Side chains at the interface of an antibody and a PqqD family protein

The target is a PqqD family protein from Bacillaceae: MKYAQNLFVNYRVINNTTYVVLKEDAFILDEVGQLIWKEIGDGNTLENVITSVKETYKINHSNIDHIEKDIEDFINDLLNNKLIEAIS

The starting binder is an antibody Fv: VH: EVQLVQSGAEVKKPGSSVKVSCKASGGFFDLLRLSWVRQAPGQGLEWMGGIDSLVDITNYAQKFQGRVTITADESTSTAYMELSSLRSEDTAVYYCARARLLSNVLVSWGQGTLVTVSS VL: NFMLTQPHSVSESPGKTVTISCTRSSGRIDGGYLYWYQQRPGSAPTTVIYRAGQRPSGVPDRFSGSIDSSSNSASLTISGLKTEDEADYYCQSVGDNPYTAVFGGGTKLTVL

Predicted structure:
């Protein structure tokens, strides 16, 4: 399953903080959230996004299940707020 | 599933410091984003600060800036909160809590550490 | 900088429905990061709603959350009240910095 940024979402960077806005809804992103948002782009899989986060922050530990779950939960949050969409 | 075990209760004199520990049973990845929250007797929850060890960022509530230090030790899977220049109004239960990466929701809480500041 | 304002207390009878409000003083509440915690006496808080309507595993479906953009507030609704629901409830949002948090003042729920 792939995800893509909603075409009608805009974002603003204010004081190194990214706000993702759909209509009047705003969603603040931290540094890792910004990376995930960028990696989703116009189409990407959850697996590829997780891999990009792990590579960027050099995460090689065997006990990383909580990171993958947290990223999955964040992706579900973006999806539930319609900031991203599931695509085939 | 995630268990955060904090150090025991402490009695401190005004002007001293306290350092509360928070050990994760599931290993260091349970501490990658951690918050410290305190609760004075009969009062509400007050966010003190947090650490994100993935991006090496620490943030403190303005009220505690300059008095609080939050650290984490990967080798022991233990986080610490140190509060200096203690006053009687710092008497509270101090909680550590695992914040979900990216969202800051506090999903697992330690049992709390009572710190009593009295002369 | 903003505050989250909650009523100091609410009460309702067993079997009834109660709503606890959380009003944001500045900036928009809709979307994003809003969470509810339950704290029983002598215990650490537990999460009952993350985001406006999502429940962690093990939280009964009689707990629900909503956002009202016109009043710039969130609500925790507990239906079918049980005596075990008697607790303090806190809302929480992300601060102006995404690595920070803001708690509401808390609401004591009494089930009479």
């Amino acid at each position: 399953m792939k995800y893509a940024q909603n075409l009608f979402v805009n974002y603003r960077v204010i004081n190194n903080t990214t706000y993702v806005v759909l209509k009047e809804d705003a969603f603040i992103l931290d540094e890792v959230g910004q990376l995930i948002w960028k990696e989703i782009g116009d189409g990407n899989t959850l697996e590829n996004v997780i891999t990009s986060v792990k590579e960027t922050y050099k995460i090689n530990h065997s006990n990383i299940d909580h990171i993958e779950k947290d990223i999955e939960d964040f992706i579900n949050d973006l999806l539930n707020n319609k900031l991203i969409e599931a695509i085939s | 599933e995630v268990q955060l075990v904090q150090s025991g209760a402490e009695v401190k004199k005004p002007g001293s410091s306290v350092k509360v520990s928070c050990k994760a049973s599931g290993g260091f990845f349970d501490l990658l984003r951690l918050s410290w929250v305190r609760q004075a007797p009969g009062q509400g929850l007050e966010w003190m600060g947090g650490i994100d060890s993935l991006v090496d960022i620490t943030n403190y509530a303005q009220k505690f800036q300059g008095r609080v230090t939050i650290t984490a030790d990967e080798s022991t899977s233990t986080a610490y909160m140190e509060l200096s220049s203690l006053r009687s109004e710092d008497t509270a239960v101090y909680y550590c809590a695992r914040a979900r990466l990216l969202s800051n929701v506090l999903v697992s809480w330690g049992q709390g550490t009572l710190v009593t500041v009295s002369s | 900088n903003f505050m989250l304002t909650q009523p100091h207390s609410v009460s309702e009878s067993p079997g009834k429905t109660v709503t606890i409000s959380c009003t944001r003083s500045s900036g928009r509440i809709d979307g994003g990061y809003l969470y509810w915690y339950q704290q029983r006496p002598g215990s650490a808080p537990t999460t009952v709603i993350y985001r406006a309507g999502q429940r962690p595993s093990g939280v009964p479906d009689r707990f629900s959350g909503s956002i009202d953009s016109s009043s710039n507030s969130a609500s925790l609704t507990i239906s079918g009240l049980k005596t075990e629901d008697e607790a303090d409830y806190y809302c929480q949002s992300v601060g102006d910095n995404p690595y920070t948090a803001v708690f509401g003042g808390g609401t004591k729920l009494t089930v009479l």

The target's site mixes acidic residues, including Asp25, Asp30, Asp70 and Asp73, with hydrophobic ones such as Phe27, Val32, Ile36, Ile67 and Phe74, and takes in a loop carrying His61 and Asn63. All structures and binding effects here are computed, not measured.

Binder residues are marked heavy or light, and the rest belong to the target. Numbering is sequential along each chain. Each variant is made from and compared with the parent, the best design so far.

Light Arg28 lies against Glu24 and hydrogen bonds to its backbone. What happens with asparagine in its place?

Result: The variant ranks about the same, and the parent stays. Asparagine makes no lasting target contact, which suggests that the Glu24 contact contributes little.

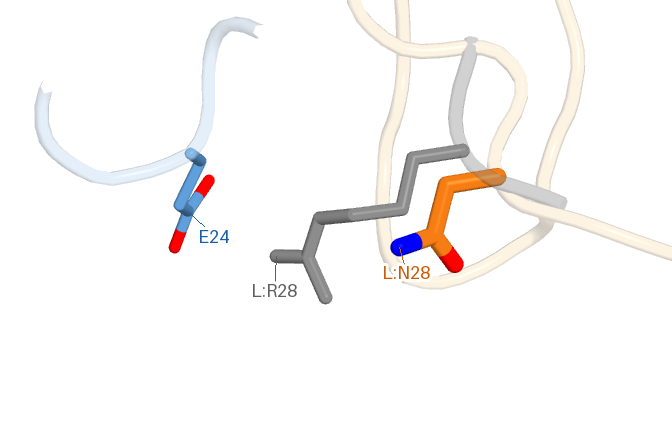
Asparagine (orange) in place of light Arg28 (gray), with the target's Glu24 (blue). Dashes in these pictures mark polar contacts in a single prediction; the description keeps to bonds found in a majority of the models.

Heavy Leu32 touches Ile67, while heavy Val55 rests on Glu31 and Tyr57. What about phenylalanine in place of the leucine and leucine in place of the valine?

Result: Computed binding goes down, and the pair is dropped. The variant cannot be placed reliably on the target. The larger side chains may crowd the interface, but neither can be singled out.

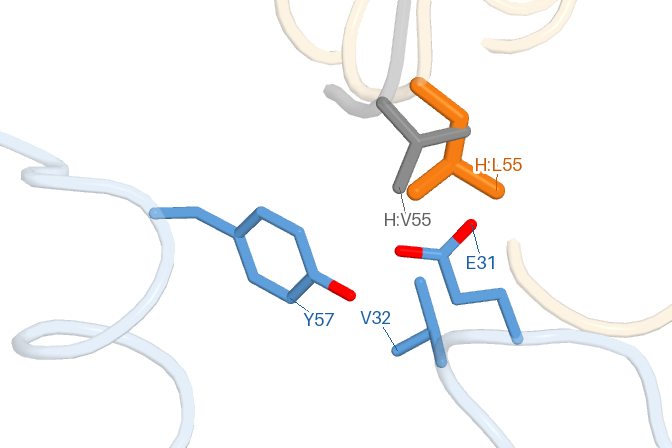
Leucine in place of heavy Val55, with Glu31, Val32 and Tyr57.

Heavy Arg100, in CDR-H3, forms salt bridges with Asp70 and Asp73, while light Ala52 has no stable target contact. How do lysine in place of the arginine and aspartate in place of the alanine fare?

Result: This variant ranks higher and becomes the parent. Lysine pairs with the same acids, and the aspartate finds no regular partner, so the contacts do not reveal which substitution helps, or why.

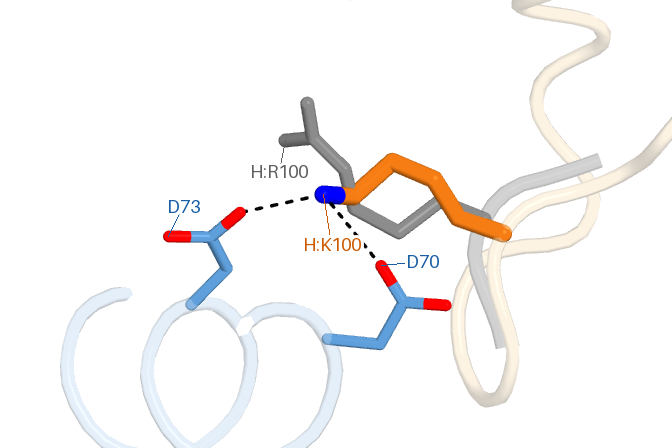
Lysine in place of heavy Arg100, with Asp70 and Asp73.

Heavy Arg33 forms a salt bridge with the target's Asp30, and light Arg28 meets Glu24. What follows from tyrosine in place of the first and lysine in place of the second?

Result: Computed binding goes down sharply, and neither is kept. No trustworthy pose emerges. Since light position 28 tolerates asparagine, losing the charge opposite the target's Asp30 is the likelier cause, though it is not tested alone.

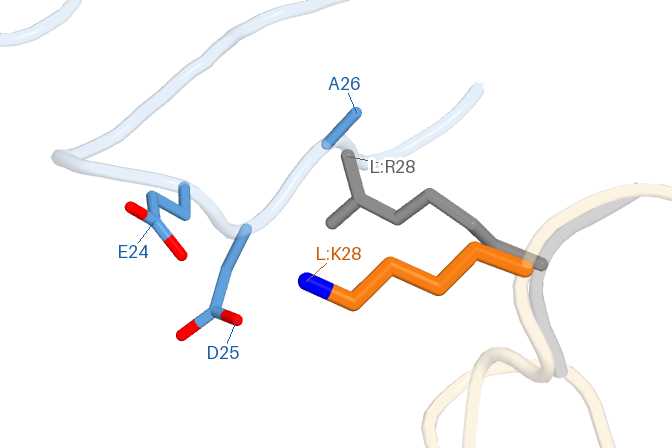
Lysine in place of light Arg28, overlaid on the parent's pose, with Glu24, Asp25 and Ala26.

Heavy Asp30, in CDR-H1, hydrogen bonds to His66. What does tyrosine do in its place?

Result: The variant ranks lower and is set aside. Tyrosine lies against His61 and hydrogen bonds to it, while heavy Phe29 loses its hold on Ile59, His66 and Ile67. That disturbance may outweigh the contacts gained elsewhere.

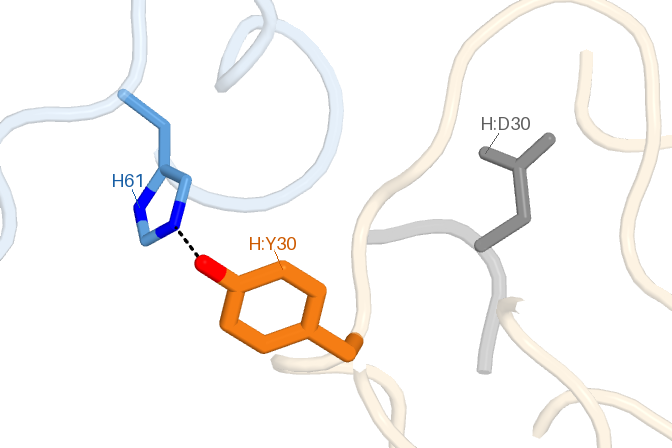
Tyrosine in place of heavy Asp30, with His61 and the parent overlaid on the new pose.

Light Asp30, in CDR-L1, sits near the target's Asp25. How does asparagine in its place compare?

Result: Computed binding goes up, and the substitution is carried forward. Asparagine only grazes Ala26 and Phe27, so the benefit probably comes from removing repulsion between negative charges.

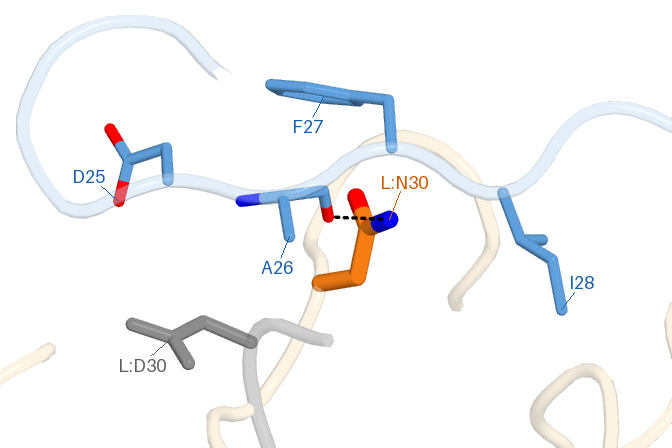
Asparagine in place of light Asp30, with Asp25, Ala26, Phe27 and Ile28.

And with glycine in place of that light Asn30, which brushes Ala26 and Phe27?

Result: The ranking hardly moves, and asparagine stays. Glycine has no persistent target contact, supporting the idea that shedding the negative charge is what matters here.

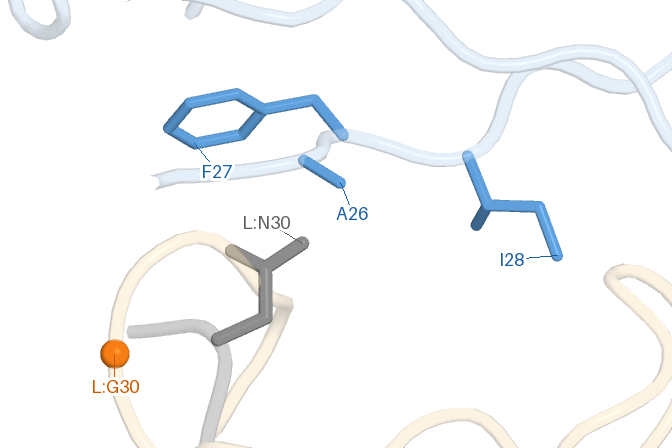
Glycine in place of light Asn30, with Ala26, Phe27 and Ile28.

Light Tyr99, in CDR-L3, leans on the target's Asp30 and hydrogen bonds to the Glu31 backbone. What if glutamate takes its place?

Result: The substitution is computed to be strongly unfavorable, so tyrosine stays. Glutamate loses those contacts and brings a negative charge near the target's Asp30, probably adding repulsion to the loss.

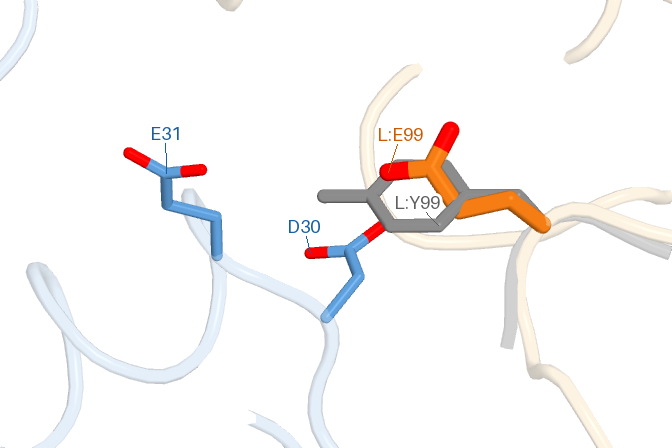
Glutamate in place of light Tyr99, with the target's Asp30 and Glu31.

Heavy Leu102, in CDR-H3, nestles among Val32, Ile36, Ile71 and Phe74. What comes of proline in its place?

Result: Computed binding goes down, and leucine is retained. Proline touches most of this hydrophobic patch, plus Gly33, but misses Ile71. Its short ring probably fills the space less well and may also constrain the loop.

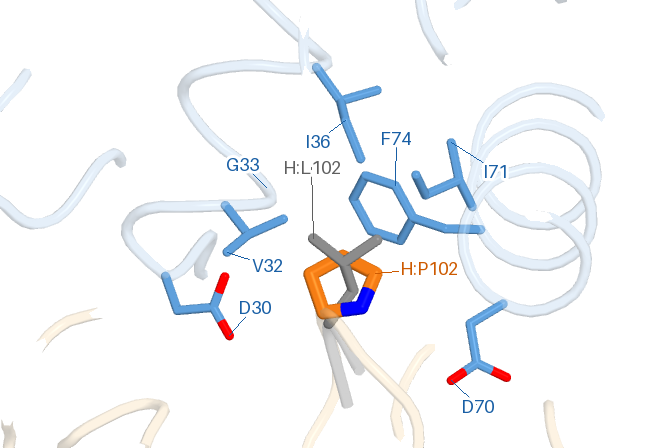
Proline in place of heavy Leu102, with Val32, Gly33, Ile36, Ile71 and Phe74.

Heavy Phe28, in CDR-H1, has no lasting contact with the target. What is the effect of serine in its place?

Result: The substitution is computed to be favorable and joins the parent. Serine meets His61 and hydrogen bonds to the Asn63 backbone. Heavy Asp30 gains His61 and heavy Leu31 gains Ile59, while heavy Phe29 leaves Ile59, His61 and Ile64. A small polar residue may let the whole loop settle more comfortably.

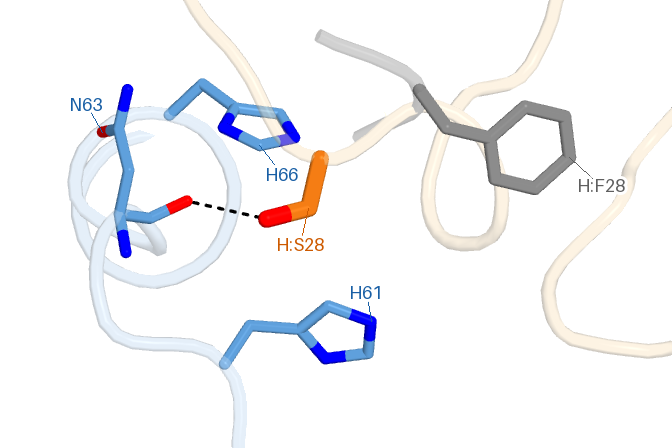
Serine in place of heavy Phe28, with His61, Asn63, His66 and the parent overlaid on the new pose.

Heavy Ser53, in CDR-H2, also lacks a regular partner on the target. What about leucine in its place?

Result: The variant ranks higher and is the new parent. Leucine does not engage the target either, so the contacts leave this gain unexplained.

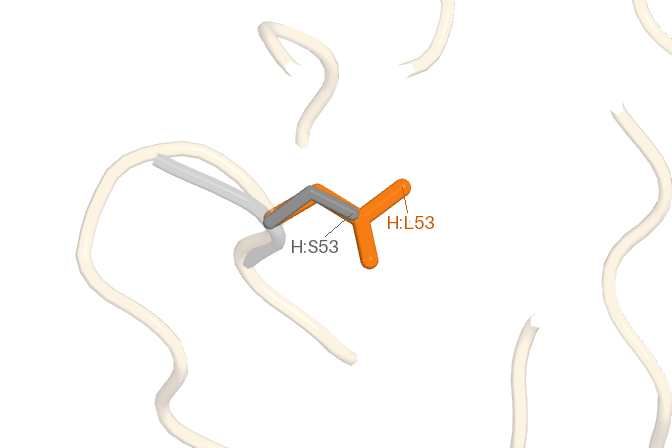
Leucine in place of heavy Ser53, with no target residue near enough to draw.

Light Tyr99 still contacts the target's Asp30 and the Glu31 backbone. How does arginine fare in its place?

Result: It ranks lower and is dropped. Arginine forms a salt bridge with the target's Asp30, but the backbone hydrogen bond disappears, and heavy Asp52 now lies near that same acid. With either charge doing worse, tyrosine's shape and hydrogen bond seem to matter more than charge pairing.

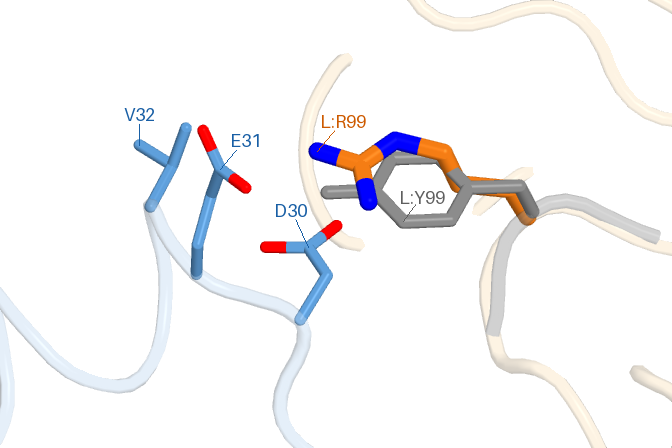
Arginine in place of light Tyr99, with the target's Asp30, Glu31 and Val32.

What happens with histidine in place of light Arg28, the partner of Glu24?

Result: Computed binding is essentially unchanged, and the parent stands. Like asparagine, histidine loses touch with the target, again suggesting a dispensable contact.

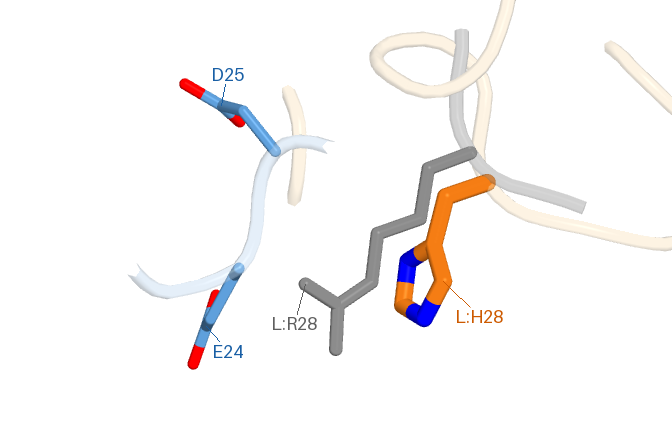
Histidine in place of light Arg28, with Glu24 and Asp25.

Heavy Arg98, in CDR-H3, forms a salt bridge with Asp70. What does methionine do in its place?

Result: The substitution is computed to be unfavorable, and arginine remains. Methionine is long but uncharged and makes no stable target contact, so the lost salt bridge is the likely cost.

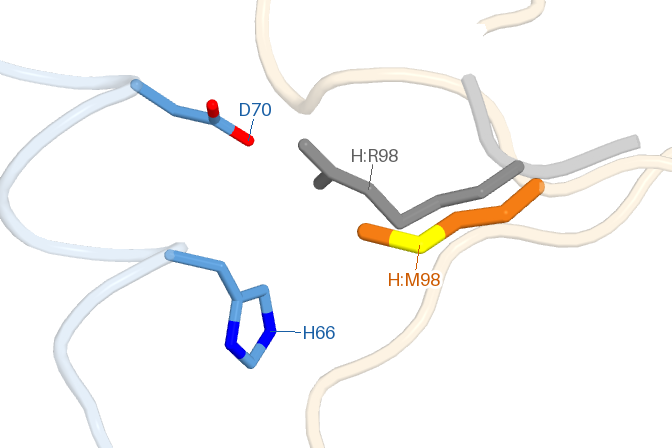
Methionine in place of heavy Arg98, with His66 and Asp70.

In the current parent, heavy Lys100 lies along Asp70 and pairs with Asp73, while light Arg28 contacts Glu24. What follows from leucine in place of the lysine and serine in place of the arginine?

Result: The variant ranks far lower and is discarded. Leucine still touches Asp70 but cannot form a salt bridge, serine hydrogen bonds to Asp25, and heavy Leu102 loses Ile71. The tolerance of light position 28 points toward the missing lysine, although the pair does not isolate it.

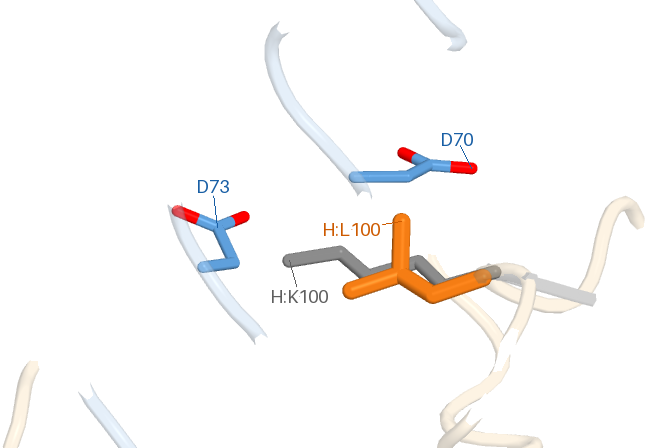
Leucine in place of heavy Lys100, with Asp70 and Asp73.

Heavy Gly26 skims Asn63, and light Tyr33 rests on Phe27. What about glutamate in place of the glycine and tryptophan in place of the tyrosine?

Result: Computed binding stays about level, and neither is adopted. Glutamate makes no lasting contact. Tryptophan keeps Phe27, adds Phe74, Asp77 and Leu78, and hydrogen bonds to the Ile28 backbone. Either this wider contact adds little or the substitutions offset each other.

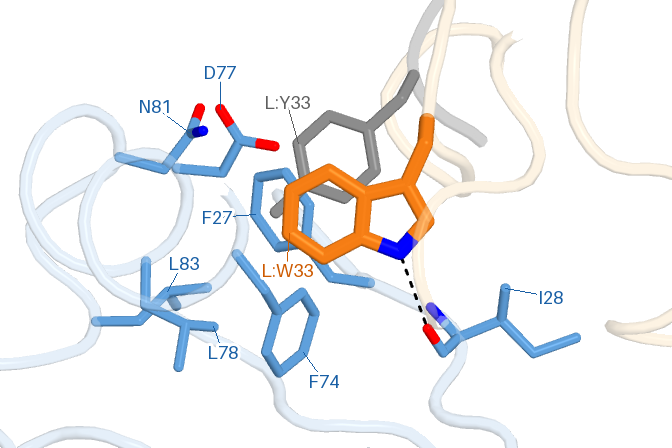
Tryptophan in place of light Tyr33, with Phe27, Ile28, Phe74, Asp77 and Leu78.

Heavy Gly27 lightly brushes Asn63 and His66. How does proline in its place compare?

Result: It ranks about even with the parent, which is kept. Proline settles against Asn63, apparently with little net effect.

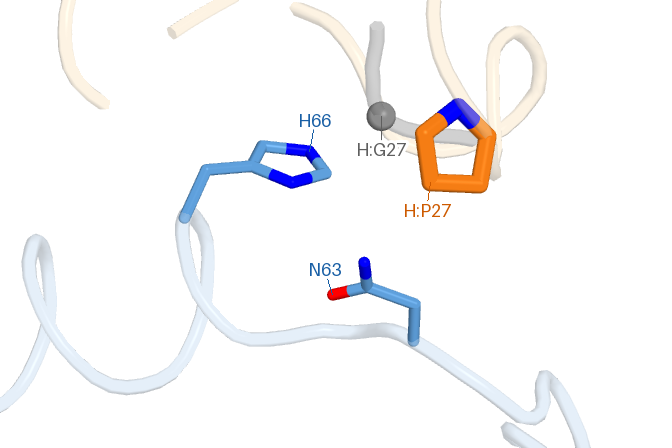
Proline in place of heavy Gly27, with Asn63 and His66.

The best design overall carries heavy Ser28, Leu53 and Lys100 with light Asn30 and Asp52, and it ranks far higher than the start in computed binding.

Its sequence is: VH: EVQLVQSGAEVKKPGSSVKVSCKASGGSFDLLRLSWVRQAPGQGLEWMGGIDLLVDITNYAQKFQGRVTITADESTSTAYMELSSLRSEDTAVYYCARAKLLSNVLVSWGQGTLVTVSS VL: NFMLTQPHSVSESPGKTVTISCTRSSGRINGGYLYWYQQRPGSAPTTVIYRDGQRPSGVPDRFSGSIDSSSNSASLTISGLKTEDEADYYCQSVGDNPYTAVFGGGTKLTVL

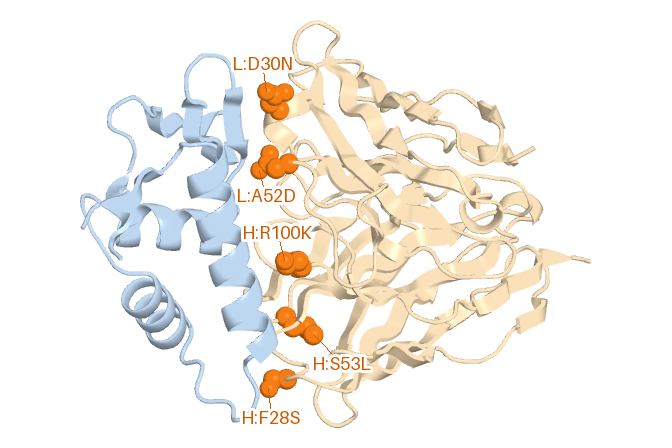
The final complex, with the target pale blue, the binder pale orange and side chains that differ from the start as orange spheres.

What, then, does this target want from a binder? The predictions favor positive side chains facing its acids: heavy Arg98 at Asp70 and, on the less direct evidence of paired substitutions, heavy Lys100 at Asp73 and heavy Arg33 at the target's Asp30. They favor leucine at heavy position 102, reaching across the hydrophobic patch to Ile71, and tyrosine at light position 99, hydrogen bonding to the Glu31 backbone. They also prefer a neutral residue at light position 30, a small polar one at heavy position 28 and, for unclear reasons, leucine at heavy position 53. Light position 28 and heavy position 27 appear more forgiving.

The predictions weigh against acids at light positions 30 and 99, removal of the positive charges in CDR-H3, proline at heavy position 102, tyrosine at heavy position 30, and enlarging heavy positions 32 and 55 together. Even a new salt bridge or a broader contact need not raise computed binding, so each has to be weighed against what it displaces.